The binder, a 113-residue nanobody (VHH), covered a surface of helix, strand and loop that mixed hydrophobic and charged side chains. That surface belonged to a metagenomic AraC-type arabinose-binding/dimerisation domain-containing protein, possibly represented here by one domain. All structures and binding effects below were computed, not measured.

Target sequence: MKPFRSFARFQIRWKEALGRPECPYLYRWTFLFFGYSIRLHHWLKSDDRRCFHDHSSSLISIILRGHYINVTPTGRHHVKAGSIWRAKAESRHYLDIPKGGAWTLLFFGRPYRKWCFWVDGHRRMRPLKYFHKYGIIQDENYQ

Starting nanobody: EVQLVESGGGVVQPGGSLRLSCVASRIIFYETWMAWYRQTPGNQRDWLATISDDGDTAYADSVKGRFTVSRDNAKNTVYLQMNSLRPEDTALYYCRDFFGNYWGQGTLVTVSS

Computed backbone of the complex, before any changes:
């Protein structure tokens, strides 16, 4: 049986800047091994806050510095340094990152599903279609 | 750091075809979404096409049906197959890490009779 994706046995990515060149929303360091990953994130800006999203694998998040709000269908949850939280891949949320940002250490399982945004609370939309239709918040073309 | 190098541009007549390539270095295959843009003098860069890490694609209306984006992950390469080219497709073509901050230098496509 083929895996969901072909994975390199080991890869390291040192400090990727995600978002606009002059104003990234996230810096990321990644260690990949056998489809699993450990990631260090330096969050500068919030996730897309228009809709919840889910993930391609389960994850564990450890907040190393700063704080943020984890917004889920059941409410807004303040998460601060020293907190650990876990999510199933199907869990829906977005992160609201306050001024000052946050540092997180993340452990991802092997990807086994395609992640989506949840439009209107009930309708899933693949992220490529979502960004094509609604724009990317981190782009100058976004409203 | 990611480096993106476009190639395959040139001069073609209307109705012709070209295939552009973009070779990326230091890409984590699992997470990289690649996109093509183009730019004419004095204008902003226009999005043309995006390909996700697992092969989903999206196209701007102006090129849908004529352009096809594809990827070869063993070669860290994304392609743009351009068919039925028109004079208005004349531009400098760029590839980009869709969520990232990295652009290539561009490759020039000229469509003229």
């Amino acid at each position: 049986m083929k895996p969901f994706r072909s994975f390199a046995r080991f890869q390291i990515r040192w400090k990727e800047a995600l978002g606009r060149p002059e104003c990234p929303y996230l810096y990321r360091w990644t260690f990949l091994f056998f489809g699993y990953s450990i990631r260090l994130h330096h969050w500068l800006k919030s996730d897309d806050r228009r809709c919840f999203h889910d993930h391609s694998s389960s994850l564990i998040s450890i907040i190393l510095r700063g704080h943020y709000i984890n917004v889920t269908p059941t409410g807004r949850h303040h998460v601060k340094a020293g907190s650990i939280w876990r999510a199933k891949a199907e869990s829906r949320h977005y992160l609201d990152i306050p001024k000052g940002g946050a540092w997180t250490l993340l452990f991802f399982g092997r990807p086994y599903r395609k992640w989506c945004f949840w439009v209107d609370g009930h309708r899933r939309m693949r992220p490529l279609k979502y960004f094509h239709k609604y724009g990317i918040i981190q782009d100058e073309n976004y409203q | 750091e990611v480096q993106l190098v476009e190639s395959g541009g040139g001069v073609v007549q209307p109705g012709g075809s070209l295939r552009l390539s973009c070779v990326a270095s230091r890409i984590i295959f699992y997470e990289t979404w690649m996109a093509w843009y183009r730019q004419t003098p004095g204008n902003q860069r226009d999005w043309l096409a995006t390909i996700s890490d697992d092969g989903d694609t999206a196209y701007a209306d102006s090129v849908k049906g004529r352009f096809t984006v594809s990827r070869d992950n063993a070669k860290n390469t994304v392609y743009l197959q351009m068919n039925s080219l028109r004079p208005e497709d004349t531009a400098l073509y760029y590839c980009r890490d869709f969520f990232g901050n990295y652009w290539g230098q561009g490759t020039l496509v000229t469509v003229s009779s």

Numbering ran sequentially along each chain, without an antibody scheme. Every edit was made in the nanobody, on the best design so far, called the parent.

## Variant 1: I28L and D56S

With I28L in CDR1 and D56S in CDR2, the variant was predicted to bind less well than the parent. I28 had packed against target R13, T30 and L32, while D56 had paired with target R126 and touched L128. Serine could not supply that salt bridge, but no reliable pose emerged to apportion blame.

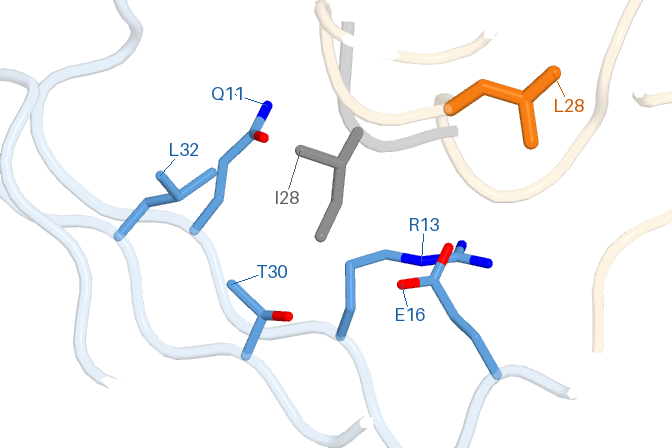
I28L laid onto the parent's pose near target R13, T30 and L32, with the old side chain gray, the new orange and target residues blue. In every panel, a dashed line is a polar contact in that particular model; the text goes by what most predictions agree on, which may be fewer bonds.

## Variant 2: Y30L and D54S

Swapped into the parent, Y30L (CDR1) and D54S (CDR2) impaired predicted binding. The edits removed an aromatic ring from beside target F7 and L32, and a carboxylate that had touched target K114 and paired with R126. Either loss could have mattered, and the variant's placement was uncertain.

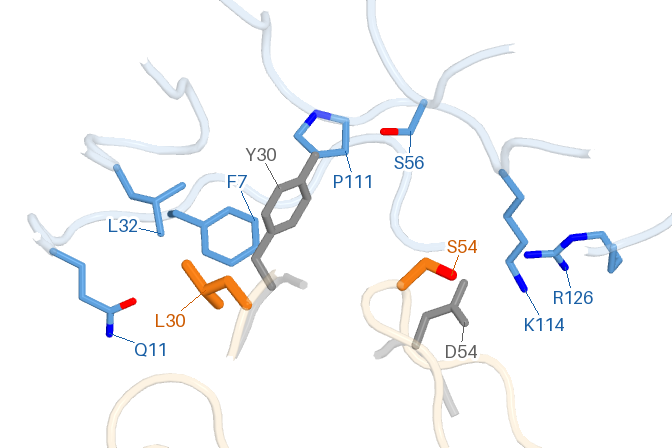
Y30L and D54S with target F7, L32, K114 and R126.

## Variant 3: T57F and A58L

T57F and A58L, both in CDR2, yielded a nanobody predicted to grip more firmly, and it became the parent. Position 57 still only grazed target L128, whereas L58 extended alanine's contact with L128 to H132. The pose shifted: binder T50 gained packing and a hydrogen bond with target H132, and binder I28 left target L32 and gained E16. Better coverage of the helical surface plausibly helped, though neither edit was isolated.

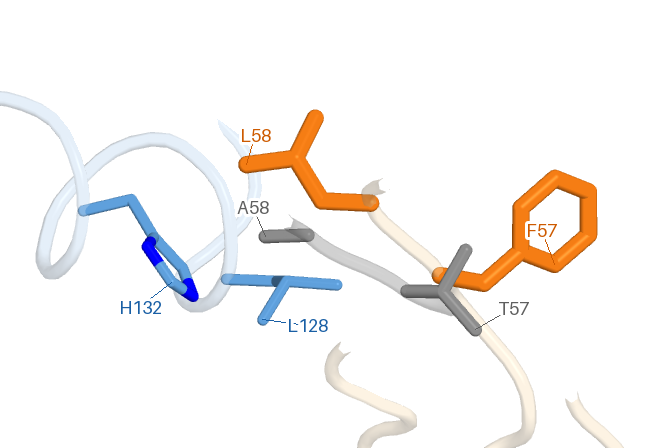
T57F and A58L with target L128 and H132.

## Variant 4: D54Q and D56E

For the CDR2 pair D54Q and D56E, modelled binding was impaired. Neutral Q54 lost the salt bridge to target R126. The longer E56 kept its own but stopped packing against target L128, suggesting that both charge and fit mattered in this loop.

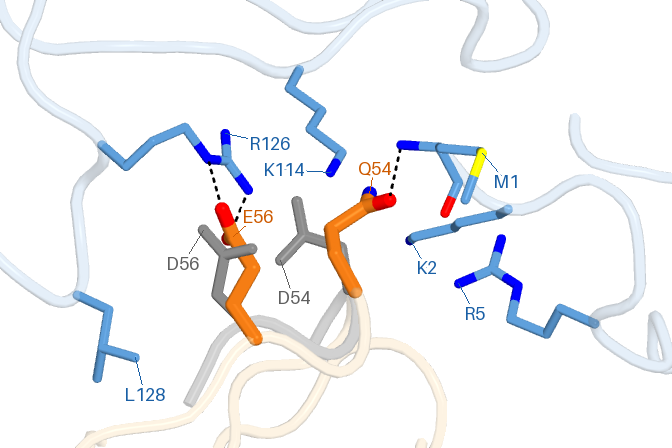
D54Q and D56E with target K114, R126 and L128.

## Variant 5: F57T and L58V

The variant carrying F57T and L58V in CDR2 was expected to associate less readily than the parent. T57 remained marginal, and V58 still reached target L128 and H132. However, the pose moved, separating binder I28 from target E16, binder E31 from target R28, and breaking binder T50's hydrogen bond to target H132. The smaller side chains may have seated the nanobody less well.

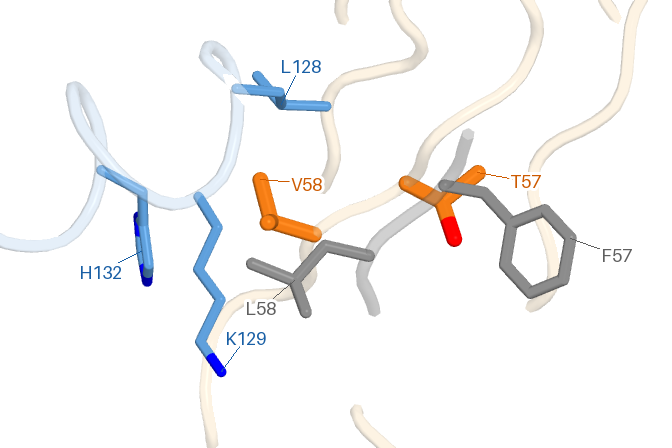
F57T and L58V with target L128, K129 and H132.

## Variant 6: Y30W and D54Y

Benchmarked against the parent, Y30W with D54Y ranked lower for predicted binding. In a shifted pose, W30 traded target L32 for packing on R13 and a hydrogen bond to E16. Y54 gave up the salt bridge to target R126, and binder D56 slipped off target L128. The CDR2 losses may have outweighed the new CDR1 contacts.

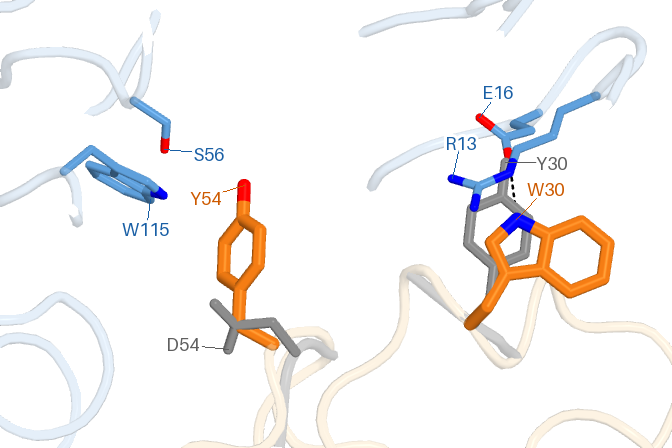
Y30W and D54Y, with the parent laid onto the new pose, near target R13, E16, S56 and W115.

## Variant 7: W33Y

With W33Y in CDR1, the variant was predicted to outperform the parent, and it was carried forward. Tyrosine preserved tryptophan's packing against target P127, L128 and F131. The smaller ring may have let the nanobody settle better, since the pose shifted and binder Y30 and S52 gained packing against target E16 and L128, respectively.

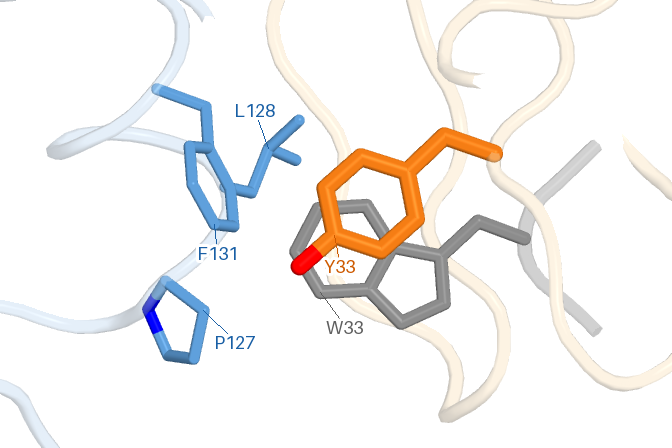
W33Y with target P127, L128 and F131.

## Variant 8: F29T and F99L

Introducing F29T (CDR1) and F99L (CDR3) weakened computed binding. Position 29 made little contact in either form, while L99 retained target F131 but lost I136. The pose changed too, with binder I28 and Y30 leaving target E16, and binder Y30 and E31 engaging target R39. Reduced hydrophobic coverage and the CDR1 rearrangement were both possible causes.

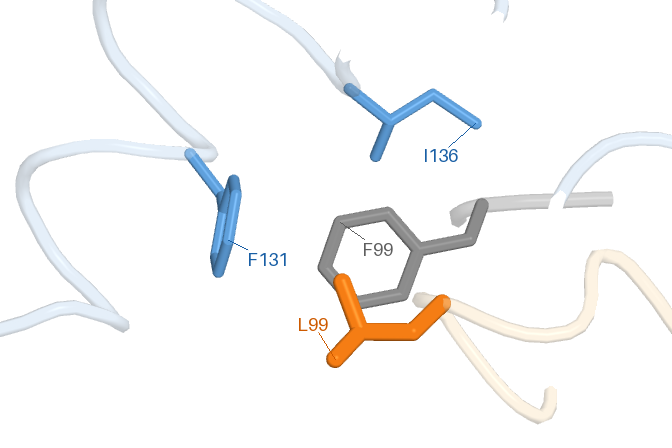
F99L with target F131 and I136.

## Variant 9: Y30F

Y30F in CDR1 gave a nanobody predicted to hold the target less firmly. The ring still packed against target R13 and now met F4, but its packing and hydrogen bond with E16 disappeared. Because only a hydroxyl had been removed, that hydrogen bond appeared to be useful.

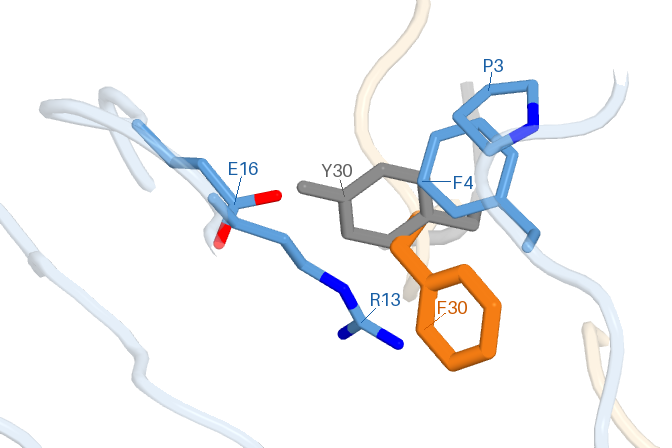
Y30F with target F4, R13 and E16.

## Variant 10: D53N and F57M

With D53N and F57M in CDR2, modelled binding improved, and both edits were kept. Position 53 had no stable target contact before or after, and M57 merely brushed target L128, as F57 had. The contacts did not explain the gain.

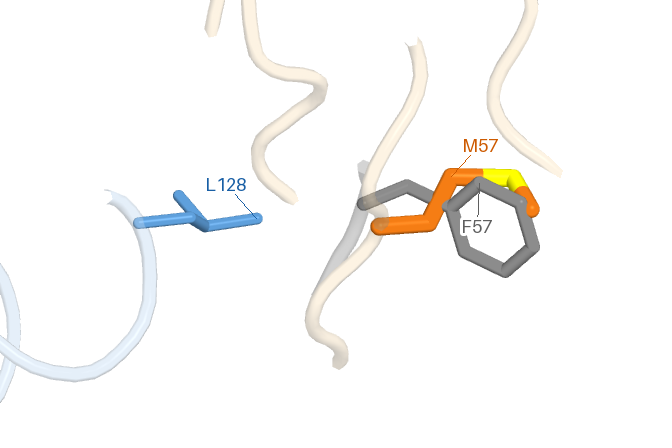
F57M with target L128.

## Variant 11: I28L and Y30F

The CDR1 variant with I28L and Y30F was expected to associate less readily than the parent. L28 packed against target E16 just as isoleucine had. F30 kept target R13 but lacked the hydrogen bond to E16, the likelier cause given variant 9.

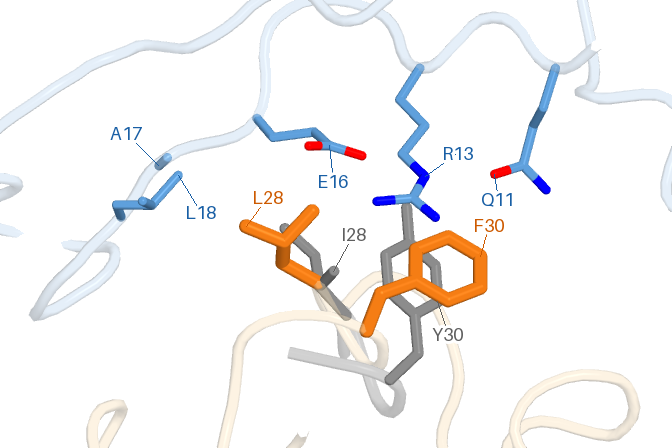
I28L and Y30F with target R13 and E16.

## Variant 12: S52K and F98G

Set against the parent, S52K (CDR2) with F98G (CDR3) ranked far lower for predicted binding. S52 had sat against target L128, and F98 against target F131 and I136. The variant could not be placed with confidence. A long cation near the target's basic residues, or the missing ring, could each have been responsible.

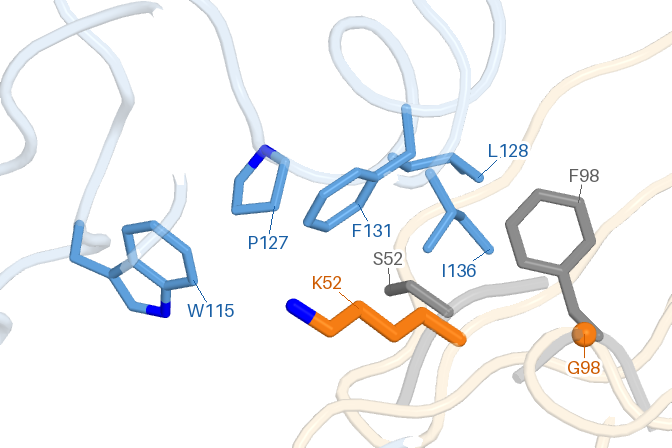
S52K and F98G laid onto the parent's pose near target L128, F131 and I136.

## Variant 13: Y33R

Making Y33R in CDR1 left the parent by far the better predicted binder. Arginine kept target F131 but lost L128, and binder Y102 came away from target P21. This hydrophobic site had accommodated tryptophan and tyrosine, and a flexible, charged side chain probably suited it poorly.

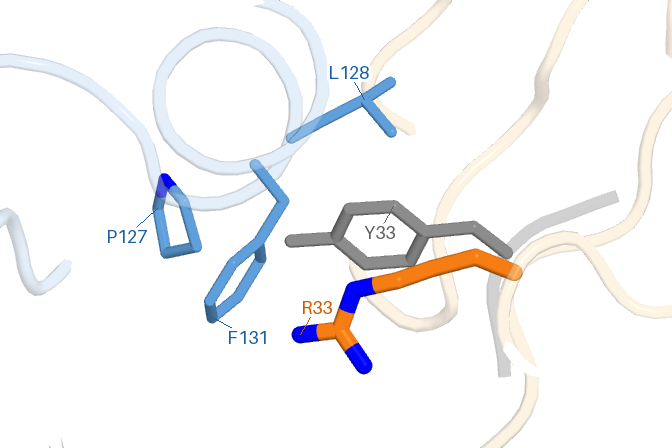
Y33R with target P127, L128 and F131.

## Variant 14: D56S and F99G

Placed in the parent, D56S (CDR2) and F99G (CDR3) sharply reduced computed binding. S56 lost the salt bridges to target K114 and R126 and only skimmed L128. G99 forfeited the ring's packing against target F131 and I136. A new contact between binder V2 and target P21 evidently did not offset these losses.

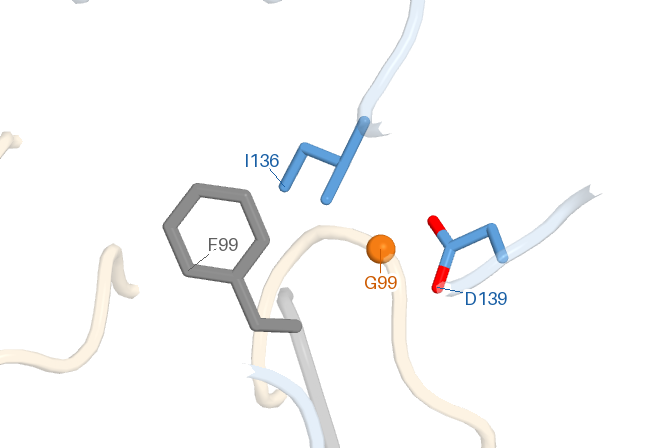
F99G, with the parent laid onto the new pose, near target I136 and D139.

## Variant 15: D54N and L58F

D54N and L58F in CDR2 produced a nanobody predicted to grip far less firmly. Asparagine removed the charge that had paired with target R126, and phenylalanine may have been too bulky for leucine's place against target L128 and H132. Without a trustworthy pose, both explanations remained tentative.

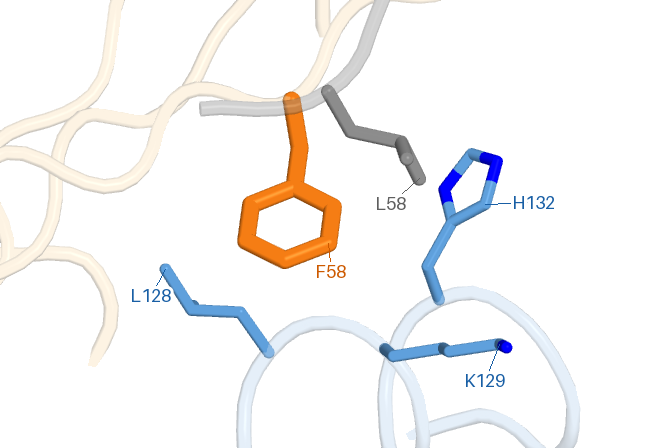
L58F with target L128, K129 and H132.

## Variant 16: D56F

For D56F in CDR2, modelled binding was severely impaired. Phenylalanine still packed against target L128 but could not form salt bridges with K114 and R126. Although binder D54 picked up target K114 and binder V2 met target P21, the result suggested that packing could not replace the negative charge at position 56.

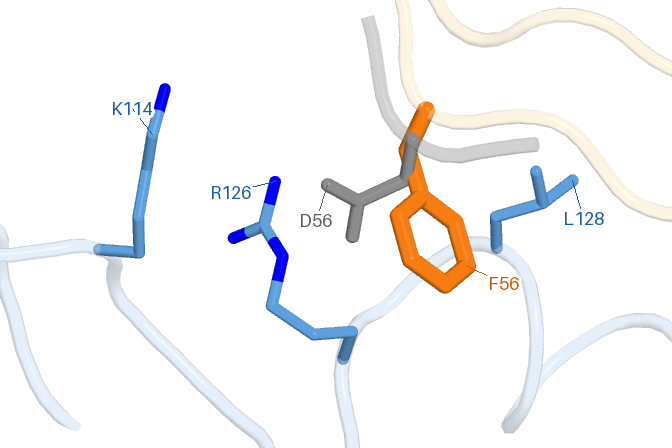
D56F with target K114, R126 and L128.

## Variant 17: Y30L and F98N

The variant with Y30L (CDR1) and F98N (CDR3) was expected to associate less readily than the parent. L30 lost the hydrogen bond to target E16 and scarcely reached R13. The small, polar N98 left target F131 and only grazed I136 and D139, so either ring's removal could have contributed.

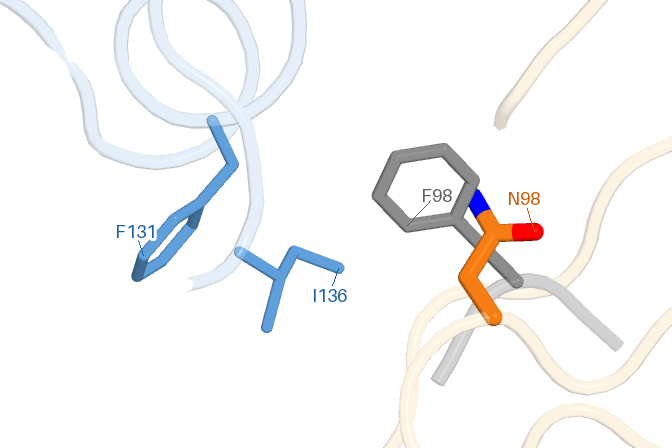
F98N with target F131 and I136.

## Final design and target preferences

Variant 10 was the best overall, with a confidently modelled interface and far better predicted binding than the start. Its net edits were W33Y, D53N, T57M and A58L.

Final nanobody: EVQLVESGGGVVQPGGSLRLSCVASRIIFYETYMAWYRQTPGNQRDWLATISNDGDMLYADSVKGRFTVSRDNAKNTVYLQMNSLRPEDTALYYCRDFFGNYWGQGTLVTVSS

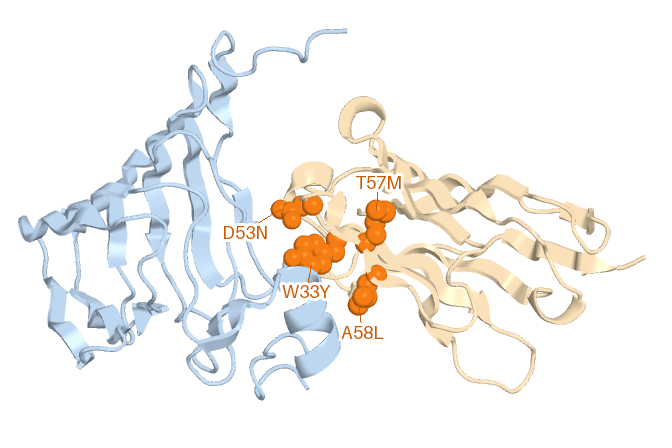
The final complex, with the target pale blue, the nanobody pale orange and side chains differing from the start as orange spheres.

The predictions favored hydrophobic coverage of target L128, F131, H132 and I136, supplied by binder Y33, L58, F98 and F99 with support from W47, T50 and S52. Beside this patch, they favored aspartates at binder positions 54 and 56, facing target K114 and R126. On the strand surface they favored binder Y30, with its ring against target R13 and its hydroxyl bonded to E16, while binder E31 paired with target R13 and R28.

Single edits gave the clearest evidence: tyrosine was preferred to tryptophan or arginine at 33, tyrosine to phenylalanine at 30, and aspartate to phenylalanine at 56. Paired edits argued, less conclusively, against neutralizing D54, shrinking the CDR3 phenylalanines, placing lysine at 52, or replacing L58 with a smaller or bulkier side chain.